Review of a nanobody against a DUF2218 domain-containing protein

The target is a DUF2218 domain-containing protein from Alphaproteobacteria.

Target sequence: MISTARLETPNASKYLQQLCKHFAHKVEVRFDETEGHCALPPGPAVLRADADGLTVQVEAEDAKGLIQARFVIDSHLVTFAFREGFTGLDWSRP

Starting nanobody, numbered sequentially along its chain: QLQLVESGGGLVQPGGSLRLSCEASGFTVSEYLMGWYRQAPGKQRELVAFIMSDGDTDYADSVKGRFTISRDNAKNTVYLQMNSLRPEDTAIYYCAKINLDVFGLGGGGYDYWGKGTPVTVSS

This is the structural model for those sequences.
């Protein structure tokens, strides 16, 4: 099951790197300024940053895992994207 | 048992400086995201600055260039150096262990907060 969301922001690469650096202490991560791949416990997350925004895709085996993956991303962005007044992404339904 | 003890607040004139300290016990500050929040009368508590486990920092736009967060891992202490203070910086300042890890990505539990240290900037 796959879910995708996008945050419109000029700070996308900053948030991508903050997320990936934080996750790298806990799980396998590879990333640069524009792309990140994180082996989150519910399943893989892929992050892509461009000049206008951050796109996040999460994958899990079932709905519970998908909800957990979305929450991991949203809960971290509440802190890292605090200047955006962030309260959650608008995730696609699988 | 987790503890955060803040110090260094006080009364200061506009343009002045203060250094806040937050001594932690019961956990290692370099393993977590540590931050400073502030709450002015009648306002919601707001994040002012944070320091990541790798040492990277970030700041609210209102304090960027004036405030510096740092830590001394040997003393298990986080600092907030506040320069060029303004009356709008008047608030209670709280040190926090910011809990980012839920559902098994480490850290579990709630944010931990100190009791706060008051800062008043007035002539």
């Amino acid at each position: 099951m796959i879910s995708t969301a996008r945050l419109e922001t000029p700070n996308a690469s900053k948030y991508l790197q903050q997320l990936c650096k934080h996750f790298a202490h806990k799980v396998e991560v590879r990333f640069d300024e524009t792309e990140g791949h994180c082996a989150l416990p519910p399943g893989p997350a892929v992050l892509r940053a461009d000049a206008d925004g951050l796109t996040v895709q999460v994958e899990a085996e079932d709905a519970k895992g998908l909800i957990q993956a979305r929450f991991v991303i949203d809960s971290h962005l509440v802190t890292f994207a605090f200047r955006e007044g962030f309260t959650g992404l608008d995730w696609s339904r699988p | 048992q987790l503890q955060l003890v803040e110090s260094g607040g006080g009364l200061v004139q506009p343009g002045g400086s203060l250094r806040l300290s937050c001594e932690a016990s019961g956990f290692t500050v370099s393993e977590y995201l540590m931050g400073w929040y502030r709450q002015a009368p009648g306002k919601q508590r707001e994040l002012v600055a944070f320091i990541m486990s790798d040492g990277d920092t970030d700041y609210a736009d209102s304090v960027k260039g004036r405030f510096t967060i740092s830590r001394d891992n040997a003393k298990n202490t986080v600092y907030l150096q506040m320069n060029s203070l303004r009356p709008e910086d008047t608030a209670i300042y709280y040190c926090a262990k910011i809990n980012l890890d839920v559902f098994g990505l480490g850290g579990g539990g709630y944010d931990y907060w100190g009791k706060g240290t008051p800062v008043t900037v007035s002539s």

All structures and binding outcomes here are computed predictions, not measurements.

1. Leu105Pro and Gly108Ala, both in the binder's CDR3, are together predicted to be neutral, so the starting design remains the parent. Leu105 only grazes target Lys26, proline there finds no lasting partner, and position 108 has none before or after. Elsewhere, binder Ile98 replaces Leu100 against target Thr79, while binder Val102 and Phe103 reach target Val72. The loop appears able to rearrange its contacts without a net gain.

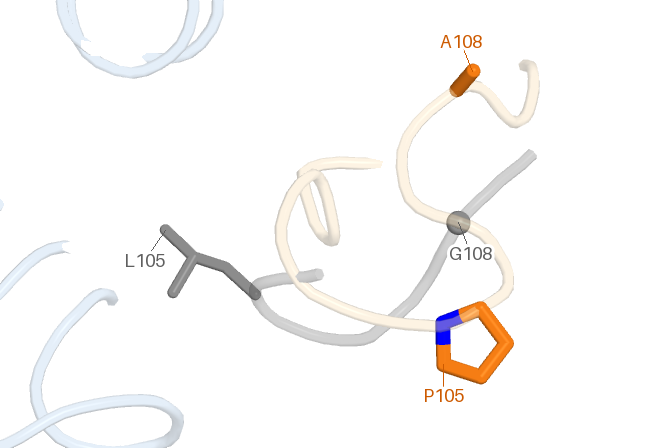
Leu105Pro and Gly108Ala, with the parent overlaid on the variant's pose, old side chains in gray and new in orange; target residues, otherwise blue, are too distant to be drawn. Here and below, any dashes link polar atoms that lie close in one sampled model; the text follows the consensus of the predictions, so the two can differ.

2. Phe50Leu, in CDR2, gives a poorer predicted binder and is dropped. Phe50 lies against target Thr79, Phe80 and Phe82, whereas leucine reaches only Thr79 and Phe82. Binder Leu33 also loses target Thr79, and binder Met52 loses target His22. The smaller side chain probably covers this aromatic, helical patch less fully than the phenyl ring does.

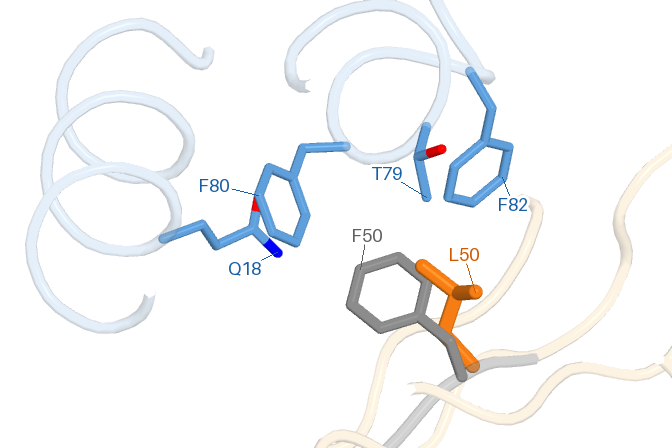
Phe50Leu beside target Gln18, Thr79, Phe80 and Phe82.

3. Asp56Trp with Asp58Thr, both in CDR2, is computed to be strongly unfavorable, and the parent stands. In the parent, Asp56 forms a salt bridge with target Lys21, while Asp58 pairs with target Lys14 and Arg83 and hydrogen bonds to Gln18. The variant cannot be placed reliably on the target, so its contacts are unknown. Removing two negative charges from a basic surface is a likely cause, though the bulk of tryptophan may also contribute.

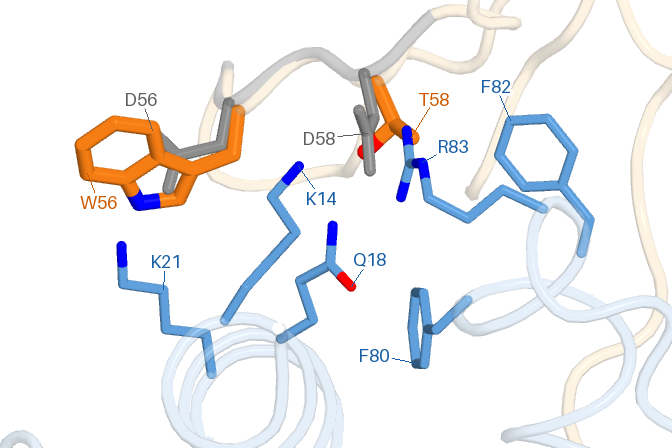
Asp56Trp and Asp58Thr overlaid on the parent's pose, with target residues including Lys14, Gln18, Lys21 and Arg83.

4. Phe103Tyr, in CDR3, is predicted to be beneficial, and this variant becomes the parent. Phenylalanine only brushes target Phe71, but tyrosine rests against Pro41 in a target loop, and binder Leu105 now meets Phe71. Aromatic rings pack well on proline, and the added hydroxyl may help this ring settle in a partly exposed position, although no hydrogen bond to the target is seen.

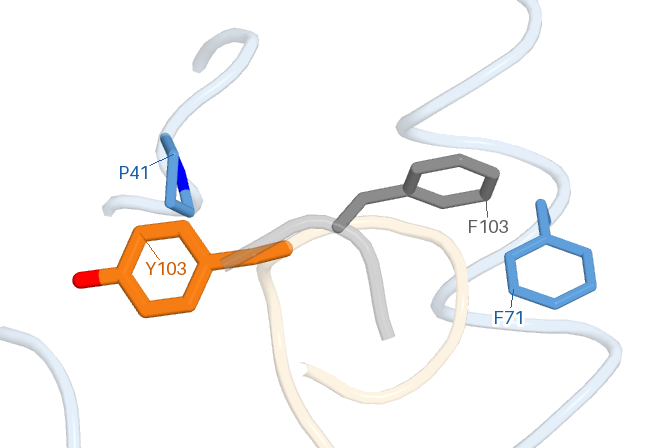
Phe103Tyr with target Pro41 and Phe71.

5. Gly106Pro leaves predicted binding about the same and is not carried forward. Neither residue at this CDR3 position holds a contact with the target. Binder Leu105 loses its packing against target Phe71 at no evident cost, which suggests that this contact is not the main benefit of Phe103Tyr.

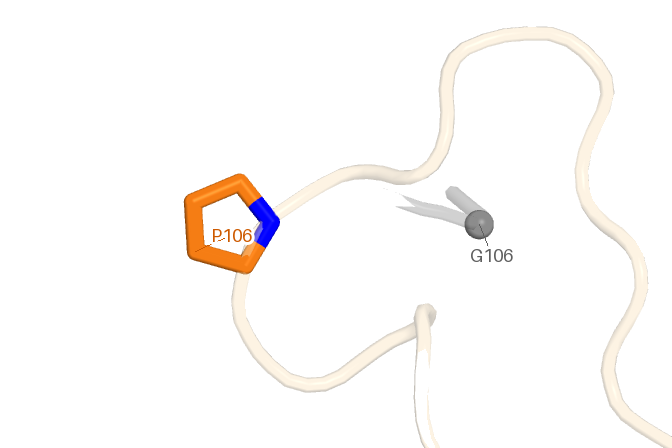
Gly106Pro, with the parent overlaid on the variant's pose and no target residue near enough to draw.

6. Asp58Gln in CDR2, combined with Leu105Met in CDR3, is predicted to be deleterious, and neither is kept. Gln58 hydrogen bonds to target Lys14 and lies against Phe82 and Arg83, but lacks both salt bridges and the bond to Gln18. Binder Tyr59 loses its backbone hydrogen bond to target Arg83, and binder Met52 leaves target Gln18 and His22. Met105 touches target Phe71 just as leucine does, so the lost charge is the likelier cause, although this variant does not separate the two mutations.

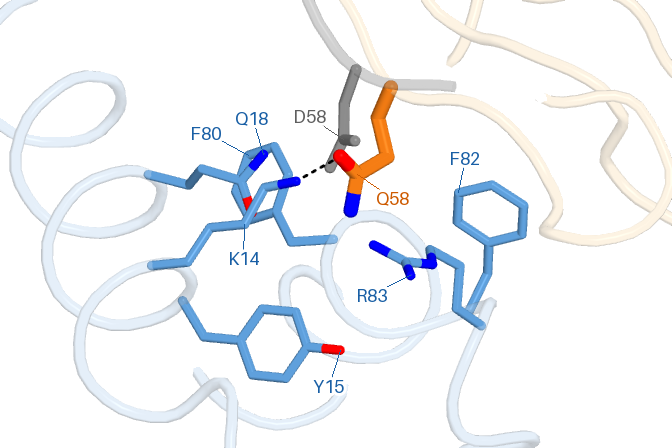
Asp58Gln among target Lys14, Tyr15, Gln18, Phe80, Phe82 and Arg83.

7. The variant carrying Phe50Tyr and Leu105Phe is a poorer predicted binder, so the parent is unchanged. Tyr50 keeps the ring's packing and adds hydrogen bonds to target Gln18 and the Phe80 backbone, while residue 105 moves from target Phe71 to Gln68. Three neighboring contacts disappear: binder Asp58 with target Gln18, binder Tyr59 with target Arg83, and binder Met52 with target His22. The hydroxyl may be competing with an existing polar network, though a cost from Phe105 cannot be excluded.

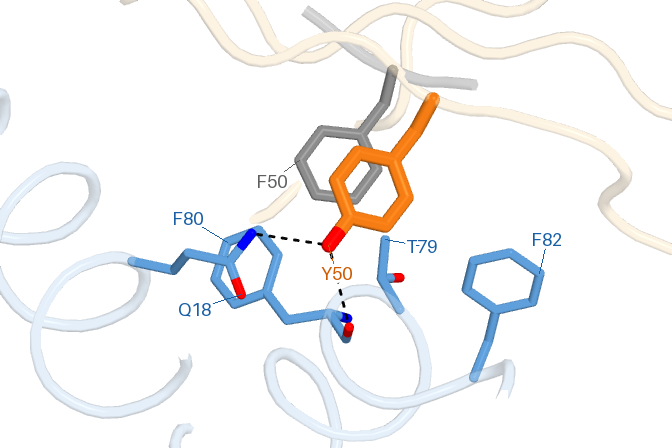
Phe50Tyr with target Gln18, Thr79, Phe80 and Phe82.

8. Ser53Ile, in CDR2, is computed to be favorable and joins Tyr103 in the new parent. Serine hydrogen bonds to target His25, whereas isoleucine packs against it, with no other contacts changing. A hydrogen bond at a surface competes with water and often contributes little. A compact nonpolar side chain may gain more by covering the histidine ring.

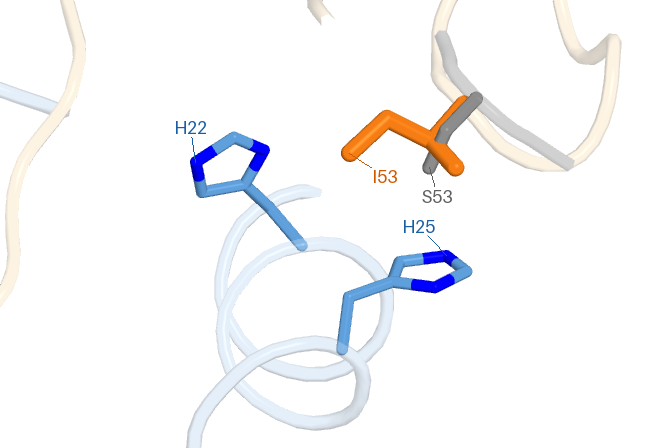
Ser53Ile next to target His22 and His25.

9. Gly104Phe, in CDR3, is predicted to be deleterious and is set aside. Glycine scarcely reaches target Phe71 and Val72, while phenylalanine nestles among target Phe23, Val27, Leu40, Pro41 and Val72. Binder Asp101 also gains a salt bridge to target Lys26, and binder Tyr103 reaches target Phe71. However, binder Val102 loses its hold on target Phe23, Lys26 and Pro41. The ring seems to displace a useful neighbor, and the loop may also need glycine's backbone freedom.

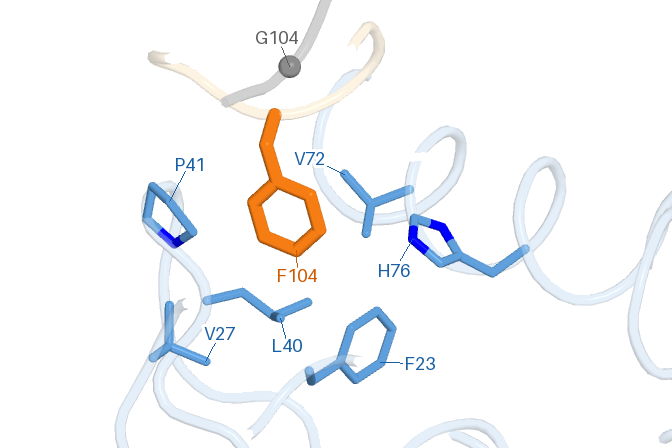
Gly104Phe, with the parent overlaid on the variant's pose, among target Phe23, Val27, Leu40, Pro41, Val72 and His76.

10. Asp58Ser plus Tyr59Phe, adjacent in CDR2, is computed to be unfavorable and is not adopted. Ser58 retains the hydrogen bond to target Gln18 but neither salt bridge. Phe59 only skims target Phe82 and Arg83, without the backbone hydrogen bond that Tyr59 makes to Arg83. A new salt bridge from binder Asp54 to target Lys21 apparently fails to compensate.

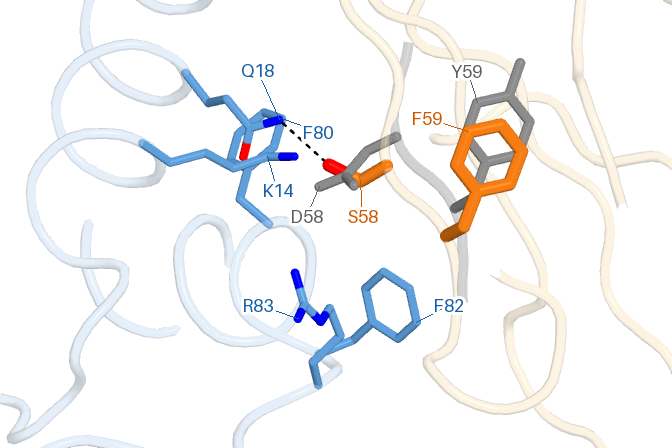
Asp58Ser and Tyr59Phe with target Lys14, Gln18, Phe80, Phe82 and Arg83.

11. Asp101His is predicted to be neutral, and the parent keeps its aspartate. Both side chains at this CDR3 position make only glancing contact with target Val72 and His76. Unlike binder Asp56 and Asp58, Asp101 has no salt bridge to the target in the parent, which may be why its charge is dispensable.

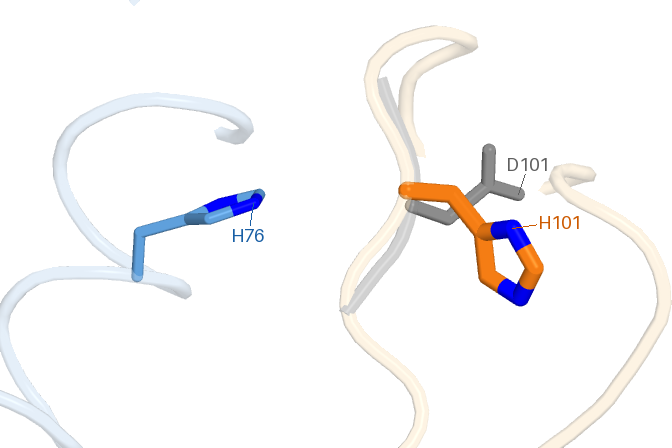
Asp101His near target His76.

12. Ile53Tyr produces a much poorer predicted binder, so isoleucine stays. Tyrosine still lies against target His25 and adds both packing and a hydrogen bond with His22. At the same time, binder Met52 loses target His22 and binder Leu33 loses target Thr79. The large ring plausibly crowds its neighbors out of position, costing more than its own contacts supply.

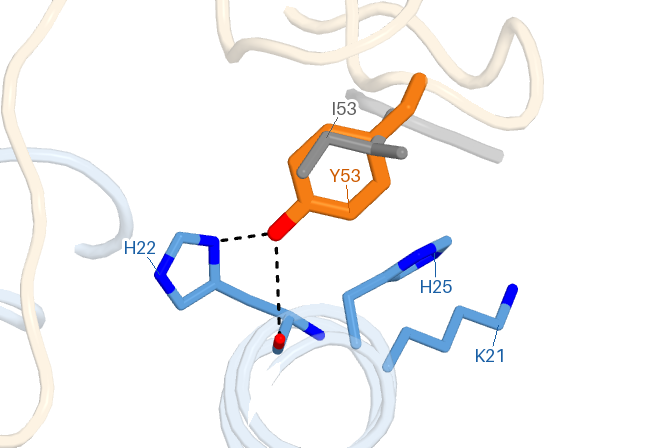
Ile53Tyr beside target Lys21, His22 and His25.

13. Asp58Ser on its own is predicted to be deleterious and is discarded. As in variant 10, serine keeps the bond to target Gln18 and loses the salt bridges to Lys14 and Arg83, while binder Asp54 pairs with target Lys21. The backbone hydrogen bond from binder Tyr59 to target Arg83 disappears even with tyrosine present. Replacing Asp58 is therefore enough to cause these losses, suggesting that its carboxylate also helps position the adjacent backbone.

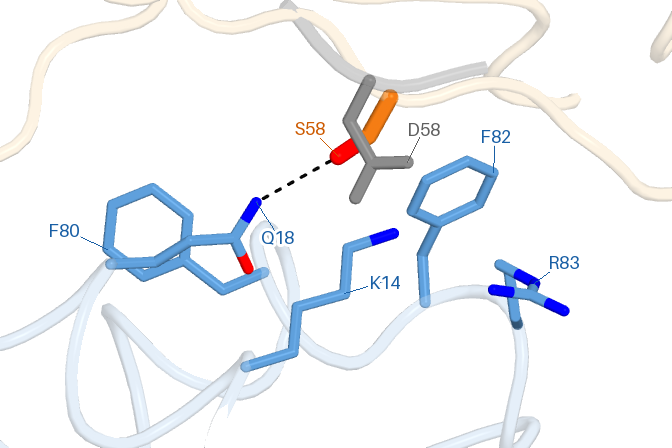
Asp58Ser with target Lys14, Gln18, Phe80, Phe82 and Arg83.

14. Leu100Gln with Leu105Asn, both in CDR3, yields a better predicted binder, which becomes the parent. Leu100 packs against target His22, His76, Thr79 and Phe80, and Leu105 against Phe71, whereas Gln100 merely grazes target Lys26 and Asn105 target Gln68. Binder Lys64 is no longer near the like charge of target Lys14, but that also happens in several poorer variants. The contacts do not explain the gain, and neither mutation can be credited alone.

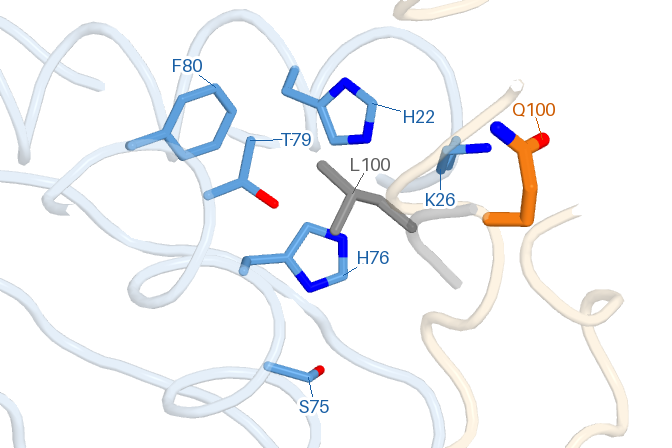
Leu100Gln with target His22, Lys26, Ser75, His76, Thr79 and Phe80.

15. Asp56Lys, together with the reversion Tyr103Phe, is computed to be highly unfavorable, and the parent is retained. Lys56 puts a positive charge beside target Lys21 where there was a salt bridge, and Phe103 loses target Pro41 without finding another partner. The binder shifts, bringing its Lys64 near target Arg83, breaking the bond from its Asp58 to target Gln18, and lifting its Val102 off target Phe23 and Lys26. Charge reversal probably matters greatly, though variant 4 suggests that the reversion also costs something.

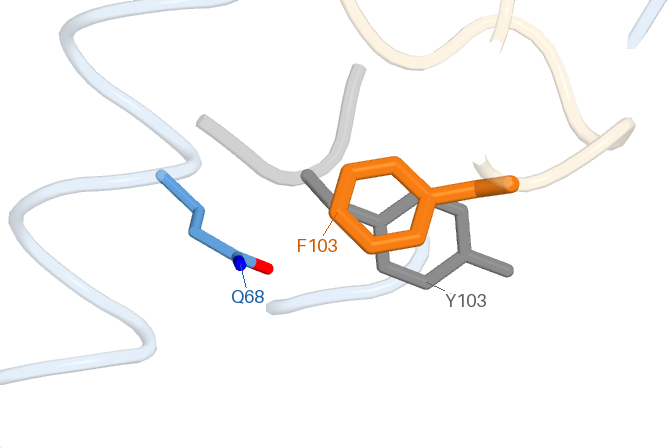
Tyr103Phe near target Gln68, with the parent overlaid on the variant's pose.

16. Phe50Met makes a poorer predicted binder and is not kept. Methionine preserves contact with target Phe80 and Phe82 but misses Thr79. As with leucine, a nonpolar replacement covers only part of the patch, so the broad, flat shape of phenylalanine seems to matter beyond its hydrophobicity.

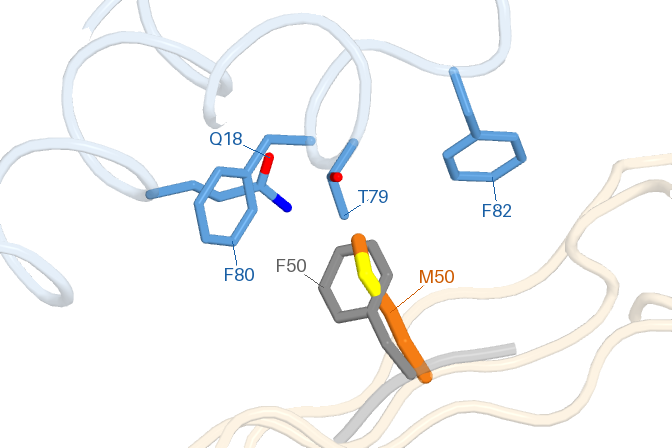
Phe50Met beside target Gln18, Thr79, Phe80 and Phe82.

17. Asp58His is predicted to be strongly deleterious, and aspartate remains. Histidine hydrogen bonds to target Gln18 but forms no salt bridge with Lys14 or Arg83, and new packing between binder Gln100 and target His22 does not make up the difference. A bulkier side chain without negative charge likely fits badly between two basic residues, which could explain a larger penalty than serine's.

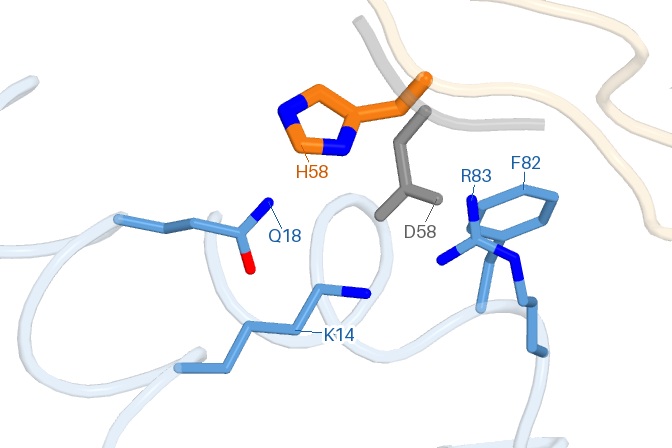
Asp58His among target Lys14, Gln18, Phe82 and Arg83.

18. Ile53Asn is computed to be very unfavorable and is dropped. Asparagine lies against target His25 as isoleucine does, and no other contacts change, so they do not account for the size of the loss. One possibility is that the amide gives up water without gaining a hydrogen bond to the target, a cost that nonpolar isoleucine avoids.

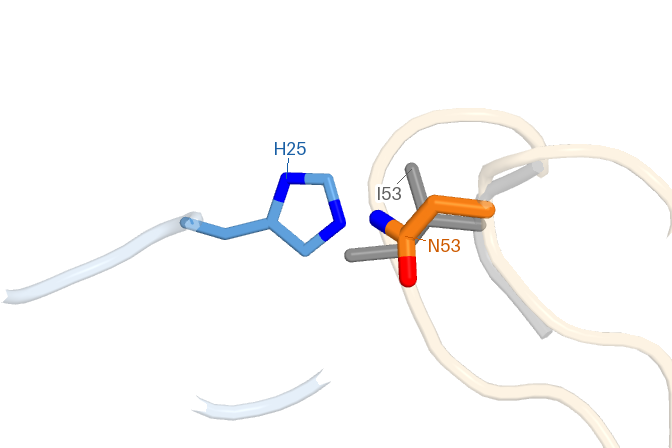
Ile53Asn next to target His25.

19. Tyr103Val gives a poorer predicted binder, leaving the parent in place. Tyrosine rests on target Pro41, while valine makes no persistent contact, probably because it is too short. Binder Gln100 gains packing and a backbone hydrogen bond with target His22, plus a hydrogen bond to His76, but these apparently do not offset the loss.

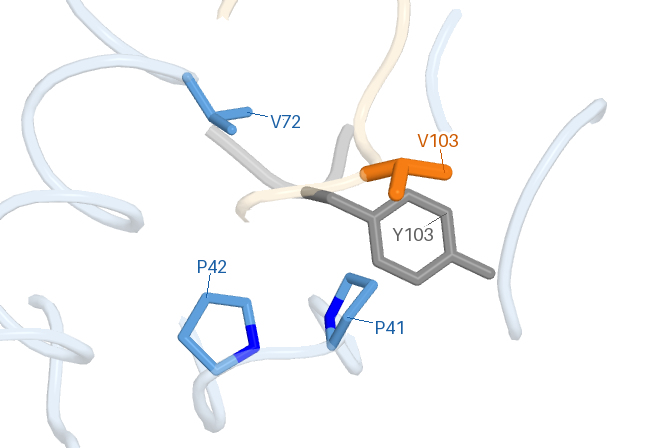
Tyr103Val with target Pro41, Pro42 and Val72.

The best design overall is variant 14, which carries Ser53Ile, Leu100Gln, Phe103Tyr and Leu105Asn. It is a far better predicted binder than the starting nanobody, and its interface is modelled with confidence.

Final sequence: QLQLVESGGGLVQPGGSLRLSCEASGFTVSEYLMGWYRQAPGKQRELVAFIMIDGDTDYADSVKGRFTISRDNAKNTVYLQMNSLRPEDTAIYYCAKINQDVYGNGGGGYDYWGKGTPVTVSS

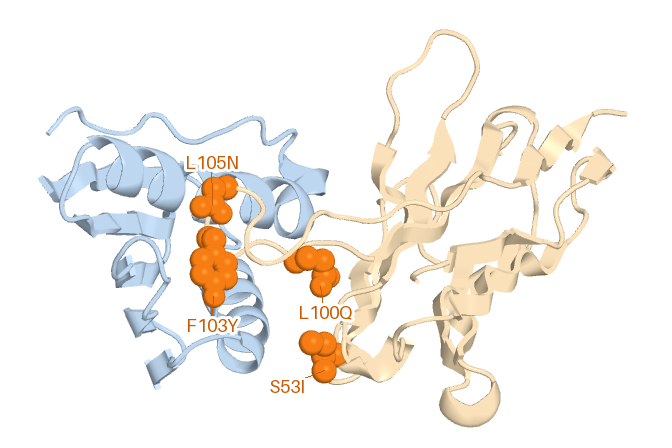
The whole final complex, with the target in pale blue, the binder in pale orange and side chains that differ from the start as orange spheres.

The predictions favor a binder that meets the target's basic residues with negative charge from CDR2. Binder Asp58 bridges target Lys14 and Arg83 and hydrogen bonds to Gln18, with the binder's Tyr59 backbone also holding Arg83. Every variant that replaces Asp58 is a poorer predicted binder. Binder Asp56 opposite target Lys21 also looks important, although it is only ever changed alongside another residue.

They also favor closely fitted packing. Binder position 50 does best as phenylalanine, spanning target Thr79, Phe80 and Phe82, with binder Leu33, Leu47, Met52 and Ala60 sharing that patch. Position 53 prefers compact, nonpolar isoleucine against target His25. In CDR3, Tyr103 lies on target Pro41, Val102 packs against target Phe23, Lys26 and Pro41, and Asn99 hydrogen bonds to target His22, His76 and Thr79, though positions 99 and 102 are not tested directly. Gln100 and Asn105 are preferred as a pair to two leucines, for reasons that remain unclear.

The predictions argue against removing or reversing the charges at binder positions 56 and 58, giving up the ring at 50 or 103, placing a large aromatic or an amide at 53, and adding bulk at 104. Extra contacts alone are a poor guide: several variants gain them while displacing their neighbors, and are predicted to bind less well.